The surface covered by the binder lies on a tail fiber protein from an unclassified member of the Caudoviricetes, the tailed phages. It spans the first residues of the chain, several short strands and the loops beside them, and much of it is nonpolar. The binder is a 75-residue miniprotein.

Target sequence, possibly a single domain: MSKTDFLYFCPFAIGFFHPIANKDAINDSMKKIDSGVASKYIGLNPEGFSLGADDNGLPTWVKIKLSKDEIFNSEMNALNATYDKAMTDLSVEYNIALARDRSTETEKVKAISDKITALDGKYEADQTVISNKYFGE

Starting binder: SNDLDELSKEELEFFEDLAEDFGGTLKAVEIKEEEDPTIYIVKIEGDENIYIIARRYKKPKLSPHSFGLGPEPLN

The predicted pose of the binder on its target:
Amino acid sequence: MSKTDFLYFCPFAIGFFHPIANKDAINDSMKKIDSGVASKYIGLNPEGFSLGADDNGLPTWVKIKLSKDEIFNSEMNALNATYDKAMTDLSVEYNIALARDRSTETEKVKAISDKITALDGKYEADQTVISNKYFGE
Amino acid sequence: SNDLDELSKEELEFFEDLAEDFGGTLKAVEIKEEEDPTIYIVKIEGDENIYIIARRYKKPKLSPHSFGLGPEPLN
Repeated sequence: MSKTDFLYFCPFAIGFFHPIANKDAINDSMKKIDSGVASKYIGLNPEGFSLGADDNGLPTWVKIKLSKDEIFNSEMNALNATYDKAMTDLSVEYNIALARDRSTETEKVKAISDKITALDGKYEADQTVISNKYFGE
Repeated sequence: SNDLDELSKEELEFFEDLAEDFGGTLKAVEIKEEEDPTIYIVKIEGDENIYIIARRYKKPKLSPHSFGLGPEPLN
């Protein structure tokens, strides 16, 4: 809970200034923002948003506009995480089945091996889809 | 993580004054980026715990106004 009723917002610096702690920084271009409203903007930003100013010079969340490369990297990171989890789970199943059966030729071990092969195939296909989406001909 | 012992005297005084104005005590500061601006996550402990983003700009000339509050805008 702030002891002051307001903070100053500068629409050019895109930042808040405390009327006591920042006293020497305050200037006429800044706008008084109620402390309750300002508190929504001085902490951690919501995912995908950055702090900005609206057409009236008031604080607002501005959606981050990602570049083509940044969107591609985001999609690849999500795919890699999905693949890593699925492969880890299958590797655990494979090792347990192999330890119990003591053979790579059993129905259980072969079935898990087939799932691993299928997962690798799907992963490569999904990589190609993402690459073509952003960099294909 | 907590970088309080890495702060300059000026930085520590600013964050302690800020914490007092918010009715709490400075609990922790994490330095996220050290370039211009330097970005801090400030934890203030009181009746309610508060997290504030602070930014320090080397280019502004006047010392107290070099500190701004809130997340950095997009480039």

All structures and outcomes here are computed, and none has been confirmed by experiment.

Initially, the binder's first helix lies against target Ser2, Lys3, His18 and Ile20 to Asn22, while its third strand meets target Ile14 and Ile42 to Leu44. Its terminal loop runs past target Phe16 toward Leu51, Trp61 and Ile64. Each step places substitutions in the parent, the best design so far, and is judged against it.

## Step 1: Position 72

E72Y is predicted to hurt binding severely. Binder Glu72, in the terminal loop, only grazes target Ser50 and Leu51. With tyrosine there, the complex cannot be modelled reliably, a loss that such faint contacts do not explain.

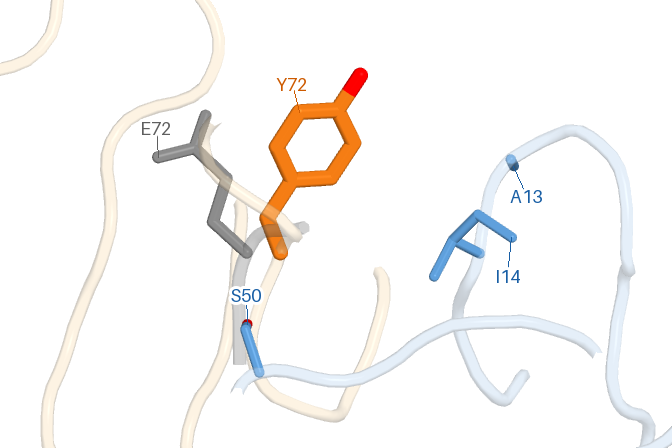
E72Y near target Ala13, Ile14 and Ser50, with the old side chain gray, the new one orange and target residues blue, as in all close-ups. Here and below, any dashes link polar atoms that lie close in one sampled model; the text counts only contacts that most of the models share.

## Step 2: Positions 41 and 67

The predicted effect of I41L/F67Q on binding is a large reduction. Binder Ile41, in the second strand, brushes target Leu44, and the backbone of loop residue Phe67 hydrogen-bonds to target Asn22. The variant has no dependable pose, and either substitution could be responsible.

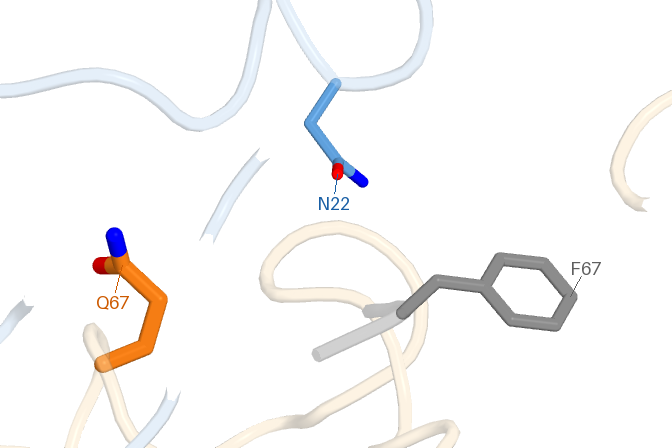
F67Q beside target Asn22, with the variant overlaid on the parent's pose.

## Step 3: Position 72

In the E72R variant, the binder's modelled hold on the target is much weaker. The charge reverses at a residue that scarcely reaches target Ser50 and Leu51, and no convincing pose emerges. Again the contacts offer no reason.

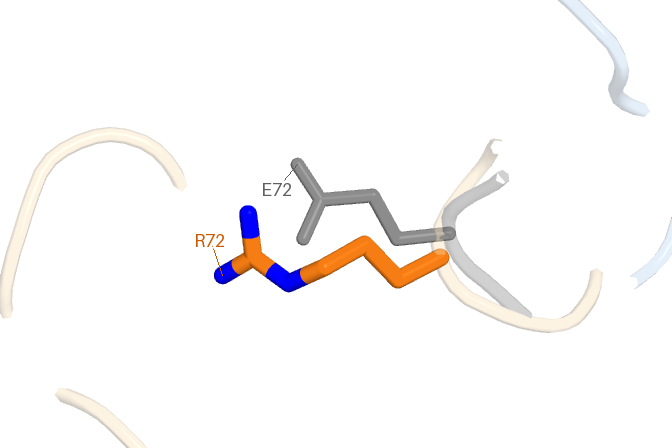
E72R, with no target residue close enough to be drawn.

## Step 4: Position 68

G68I, when placed in the parent, is predicted to favor binding. Binder Gly68, in the terminal loop, makes only glancing contact with target Phe16 and Phe17, whereas isoleucine rests against Gly15 and Phe17. It probably covers nonpolar strand surface that glycine leaves exposed, and may also stiffen the loop. Ile68 is carried forward.

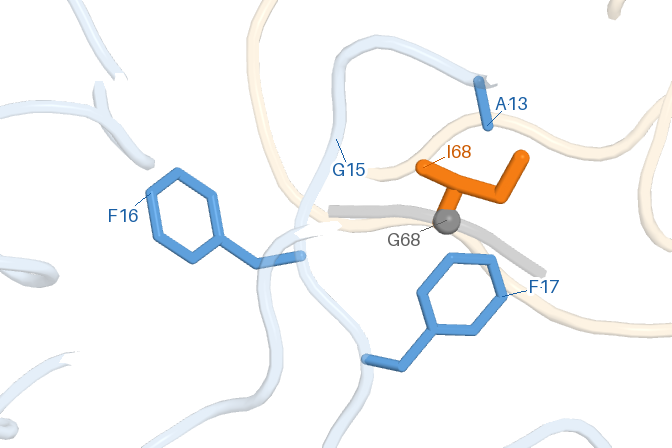
G68I beside target Ala13, Gly15, Phe16 and Phe17.

## Step 5: Position 68

I68L seems not to matter for predicted binding. Leucine keeps the contacts with target Gly15 and Phe17 and also reaches Ala13. The patch apparently accepts either shape of aliphatic side chain, and the parent retains Ile68.

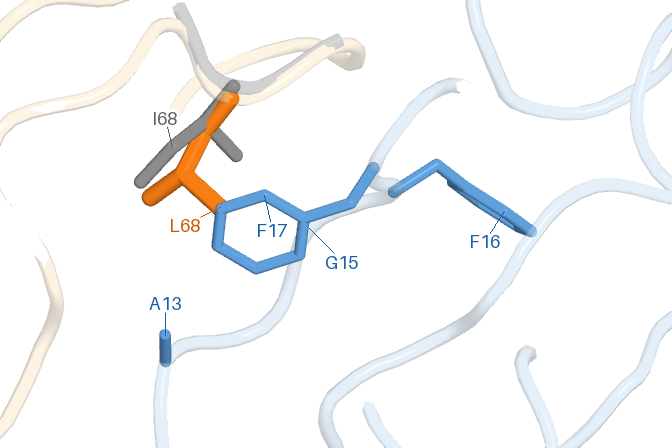
I68L beside target Ala13, Gly15, Phe16 and Phe17.

## Step 6: Positions 17 and 69

The computed effect of D17L/L69I on binding is an improvement. Binder Asp17, in the first helix, has no lasting target contact, but leucine settles against target Ala21. In the loop, Ile69 preserves Leu69's backbone hydrogen bond with target Phe16 and its packing against Phe16 and Ile42. Binder Phe22 also gains target Met1. The added nonpolar contact is a plausible cause, though neither substitution is tested alone. Both enter the parent.

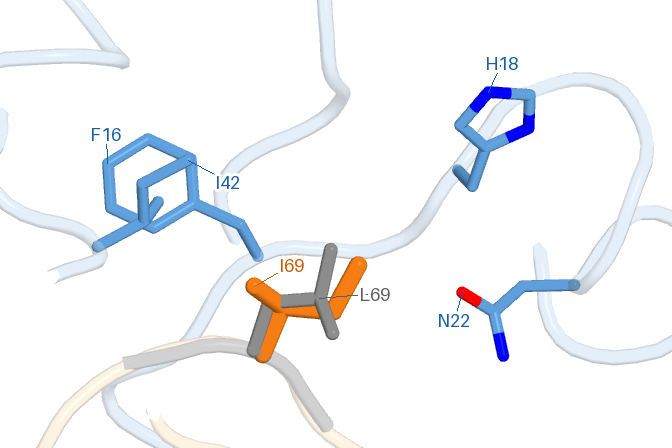
L69I among target Phe16, His18, Asn22 and Ile42.

## Step 7: Positions 50 and 67

In the I50E/F67K variant, the predicted hold is far weaker. Binder position 50, in the third strand, makes no steady target contact before or after, and Lys67 lacks the backbone bond to target Asn22. The pose shifts, separating binder Leu17 from target Ala21 and breaking binder Asp21's bonds to target Ser2 and Lys3. Charging two hydrophobic positions may disturb the binder's own packing.

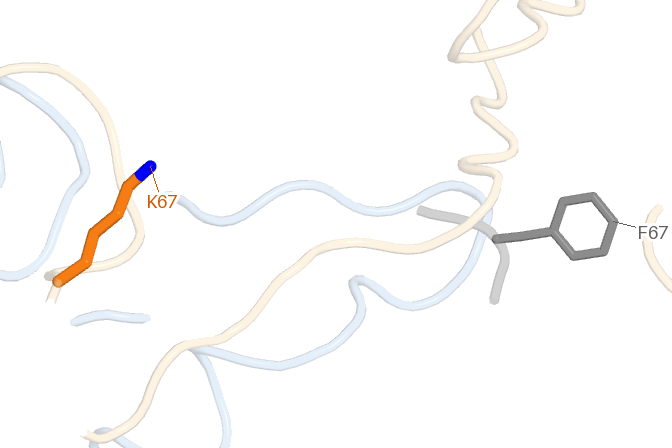
F67K, with the parent overlaid on the new pose and no target residue near enough to draw.

## Step 8: Positions 20 and 55

It seems that E20Q/R55K is unfavorable to predicted binding. Helix residue 20 loses its faint contact with target Lys3. Binder Arg55, in the third strand, hydrogen-bonds to the backbone of target Ala13 and Ile14, while lysine merely skims Ile14. Binder Leu74 trades packing on target Ser50 for a backbone hydrogen bond. Losing arginine's longer, multi-donor side chain is a likely cost, although it is not isolated.

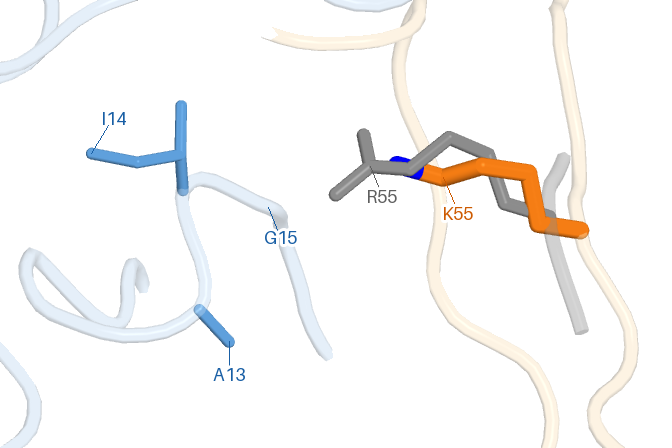
R55K near target Ala13, Ile14 and Gly15.

## Step 9: Positions 20 and 72

E20D/E72S is expected to make little difference to binding. Binder Asp20 falls away from target Lys3, Ser72 grazes target Ser50 and Leu51 as glutamate does, and binder Leu74 no longer lies against Ser50. These contacts appear dispensable, which strengthens the suspicion on R55K in step 8. The parent stands.

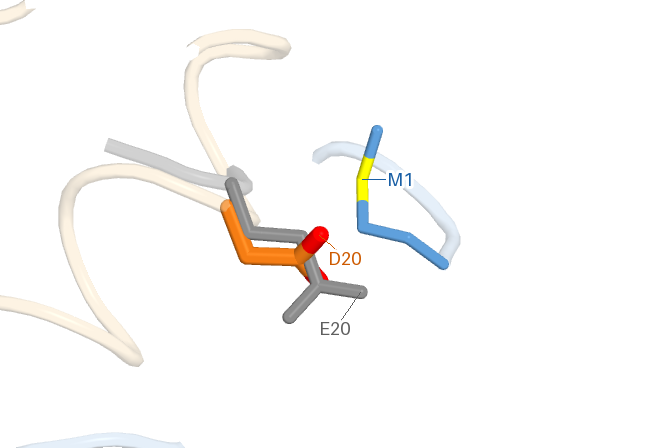
E20D near target Met1.

## Step 10: Positions 55 and 67

The modelled effect of R55K/F67L on binding is a reduction. Binder Lys55 bonds to the backbone of target Ile14 but not Ala13, and Leu67 keeps the backbone bond to target Asn22. In the helix, binder Phe14 loses target Asn22, and binder Asp21 loses bonds to target Ser2 and Lys3. Lysine again seems an incomplete replacement, but F67L may share the blame.

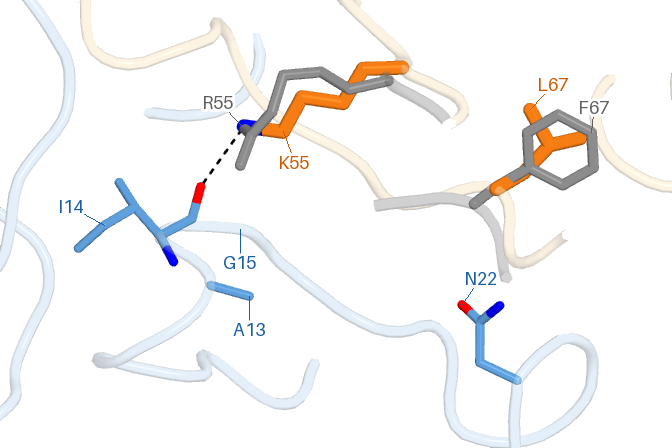
R55K/F67L with target Ala13, Ile14, Gly15 and Asn22.

## Step 11: Positions 14 and 71

In the F14W/P71V variant, the computed hold is much weaker. In the parent, helix residue Phe14 lies on target Ala21 and Asn22, and loop residue Pro71 nestles among target Ile42, Asn45, Leu51 and Trp61. The variant cannot be placed with confidence. A bulkier ring or the loss of proline's rigidity could each be the cause.

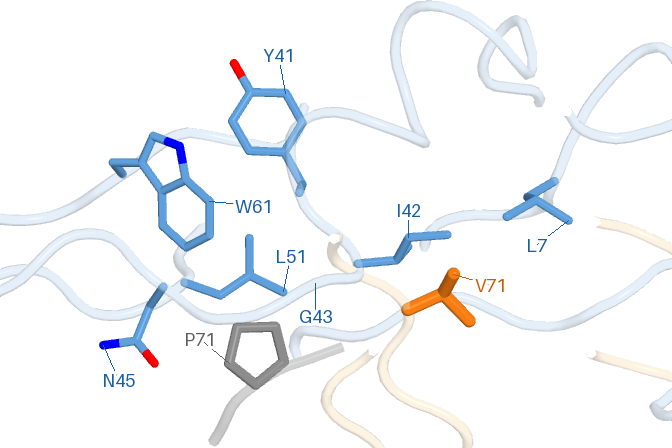
P71V overlaid on the parent's pose, among target residues including Ile42, Asn45, Leu51 and Trp61.

## Step 12: Positions 71 and 73

P71Q/P73R is predicted to be highly unfavorable to binding. Binder Gln71 touches target Asn45 and forms a backbone hydrogen bond with it, but abandons Ile42, Leu51 and Trp61. Arg73 gives up Pro73's contact with target Ile14, which passes to binder Glu72, and binder Leu74 leaves target Ser50 and Ile64. Without these prolines the loop appears to rearrange, and new hydrogen bonds do not make up for the lost packing.

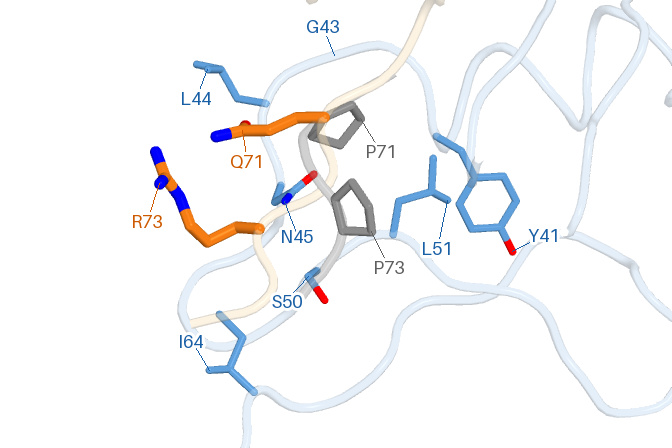
P71Q/P73R near target residues including Asn45, Ser50, Leu51 and Ile64.

## Step 13: Positions 18 and 74

L18K/L74M seems to hurt predicted binding greatly. Binder Leu18 lies against target His18 from the helix, and Leu74 against target Ser50 and Ile64 from the loop. No trustworthy pose remains. Placing a charge in a packed site is the more drastic change, but the two effects cannot be separated.

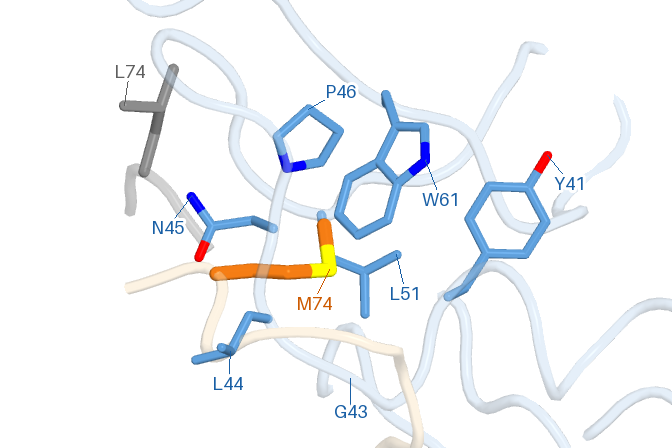
L74M overlaid on the parent's pose, with target residues including Asn45, Leu51 and Trp61.

## Step 14: Position 71

The predicted effect of P71F on binding is a large reduction. Phenylalanine still meets target Ile42 and Asn45, but loses Leu51 and Trp61. This single substitution suggests that hydrophobicity is not enough: the site seems to need proline's compact ring or the backbone shape it imposes.

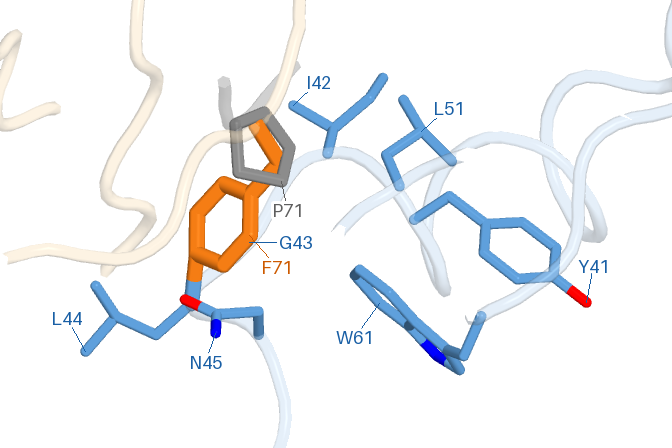
P71F among target residues including Ile42, Asn45, Leu51 and Trp61.

## Step 15: Positions 14 and 71

In the F14W/P71R variant, the expected hold is far weaker. No reliable pose shows what becomes of the contacts at target Ala21 and Asn22 or around Trp61. A long, charged side chain probably suits the proline's mostly nonpolar site poorly, leaving the effect of F14W unknown.

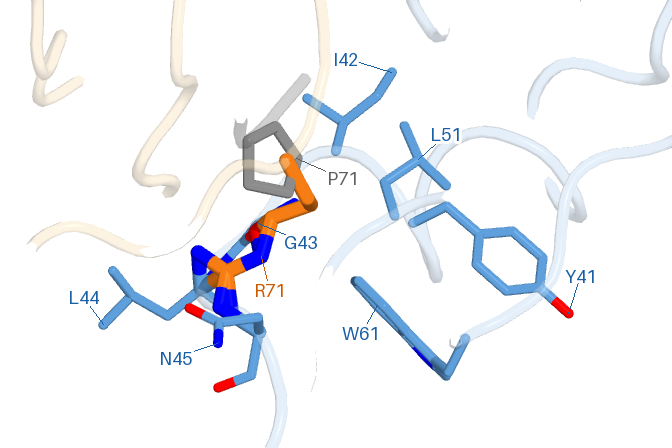
P71R among target residues including Ile42, Asn45, Leu51 and Trp61.

## Step 16: Positions 21 and 72

It seems that D21E/E72R, placed in the parent, favors predicted binding. In the helix, Glu21 keeps the backbone bond with target Lys3 and lies against His18 and Ile20, giving up Asp21's hydrogen bonds to target Ser2, Thr4 and His18. Binder Phe22 regains contact with target His18, while Arg72 only brushes target Ser50 and Leu51. Better packing around His18 may explain the gain, but neither substitution can claim it alone. Both are kept, even though E72R by itself fares badly in the starting design, so its effect seems to depend on context.

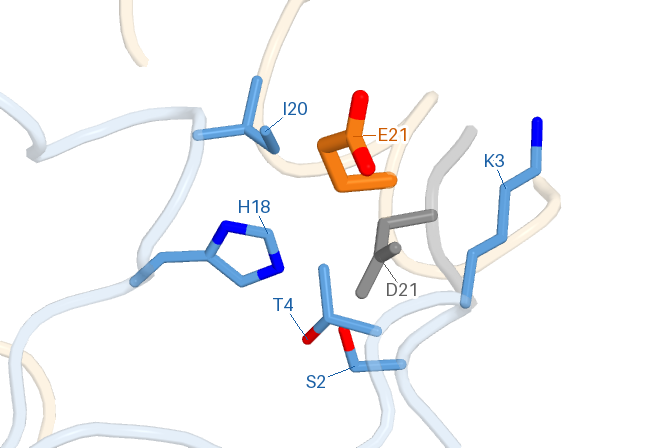
D21E beside target Ser2, Lys3, Thr4, His18 and Ile20.

## Step 17: Positions 21 and 67

E21R/F67S is predicted to hurt binding badly. The parent's contacts from Glu21 to target Lys3, His18 and Ile20, and from Phe67 to target Asn22, give way to an uncertain pose. Arginine might be repelled by target Lys3, and serine removes a ring that may support the binder's loop.

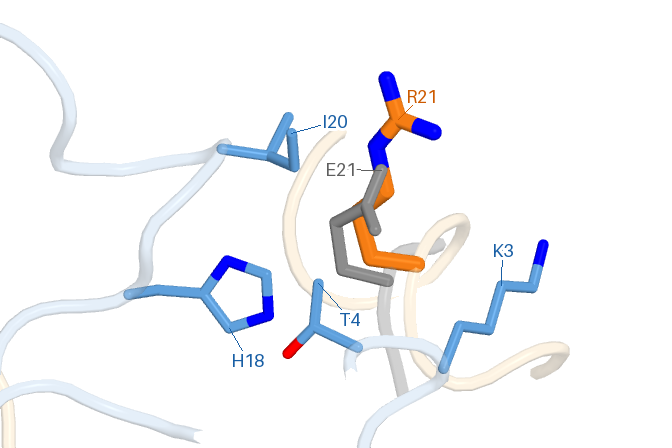
E21R overlaid on the parent's pose, beside target Lys3, Thr4, His18 and Ile20.

## What the target asks of a binder

The best design arises at step 16 and carries D17L/D21E/G68I/L69I/E72R. Its interface is modelled with confidence, and its predicted binding is far better than at the start.

Final binder: SNDLDELSKEELEFFELLAEEFGGTLKAVEIKEEEDPTIYIVKIEGDENIYIIARRYKKPKLSPHSFIIGPRPLN

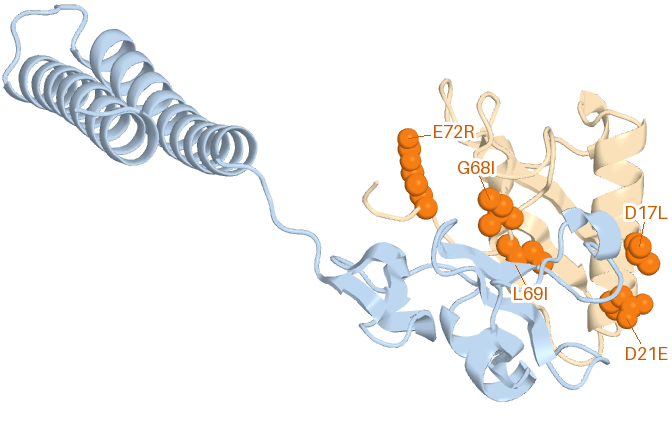
The final complex, with the target pale blue, the binder pale orange and side chains that differ from the start as orange spheres.

The predictions favor nonpolar packing around a framework of backbone hydrogen bonds, from binder positions 21, 53 and 69 to target Lys3, Ile42 and Phe16, respectively. In the loop, they favor isoleucine or leucine at 68 over target Gly15 and Phe17, an aliphatic residue at 69, and proline at 71 against target Leu51 and Trp61. Pro73 and Leu74 cover target Ile14 and Ile64. In the helix, the preferred design sets Phe14 and Leu17 against target Ala21, and Leu18, Glu21 and Phe22 around target His18. Arginine appears preferable to lysine at 55, facing the backbone of target Ala13 and Ile14.

The predictions argue against replacing Pro71 or returning to glycine at 68. More tentatively, because the evidence comes from paired substitutions, they discourage replacing Phe67 and placing positive charge at 18, 21 or 73. Position 20 appears tolerant, whereas position 72 can matter greatly despite its faint contacts and needs checking in each new parent.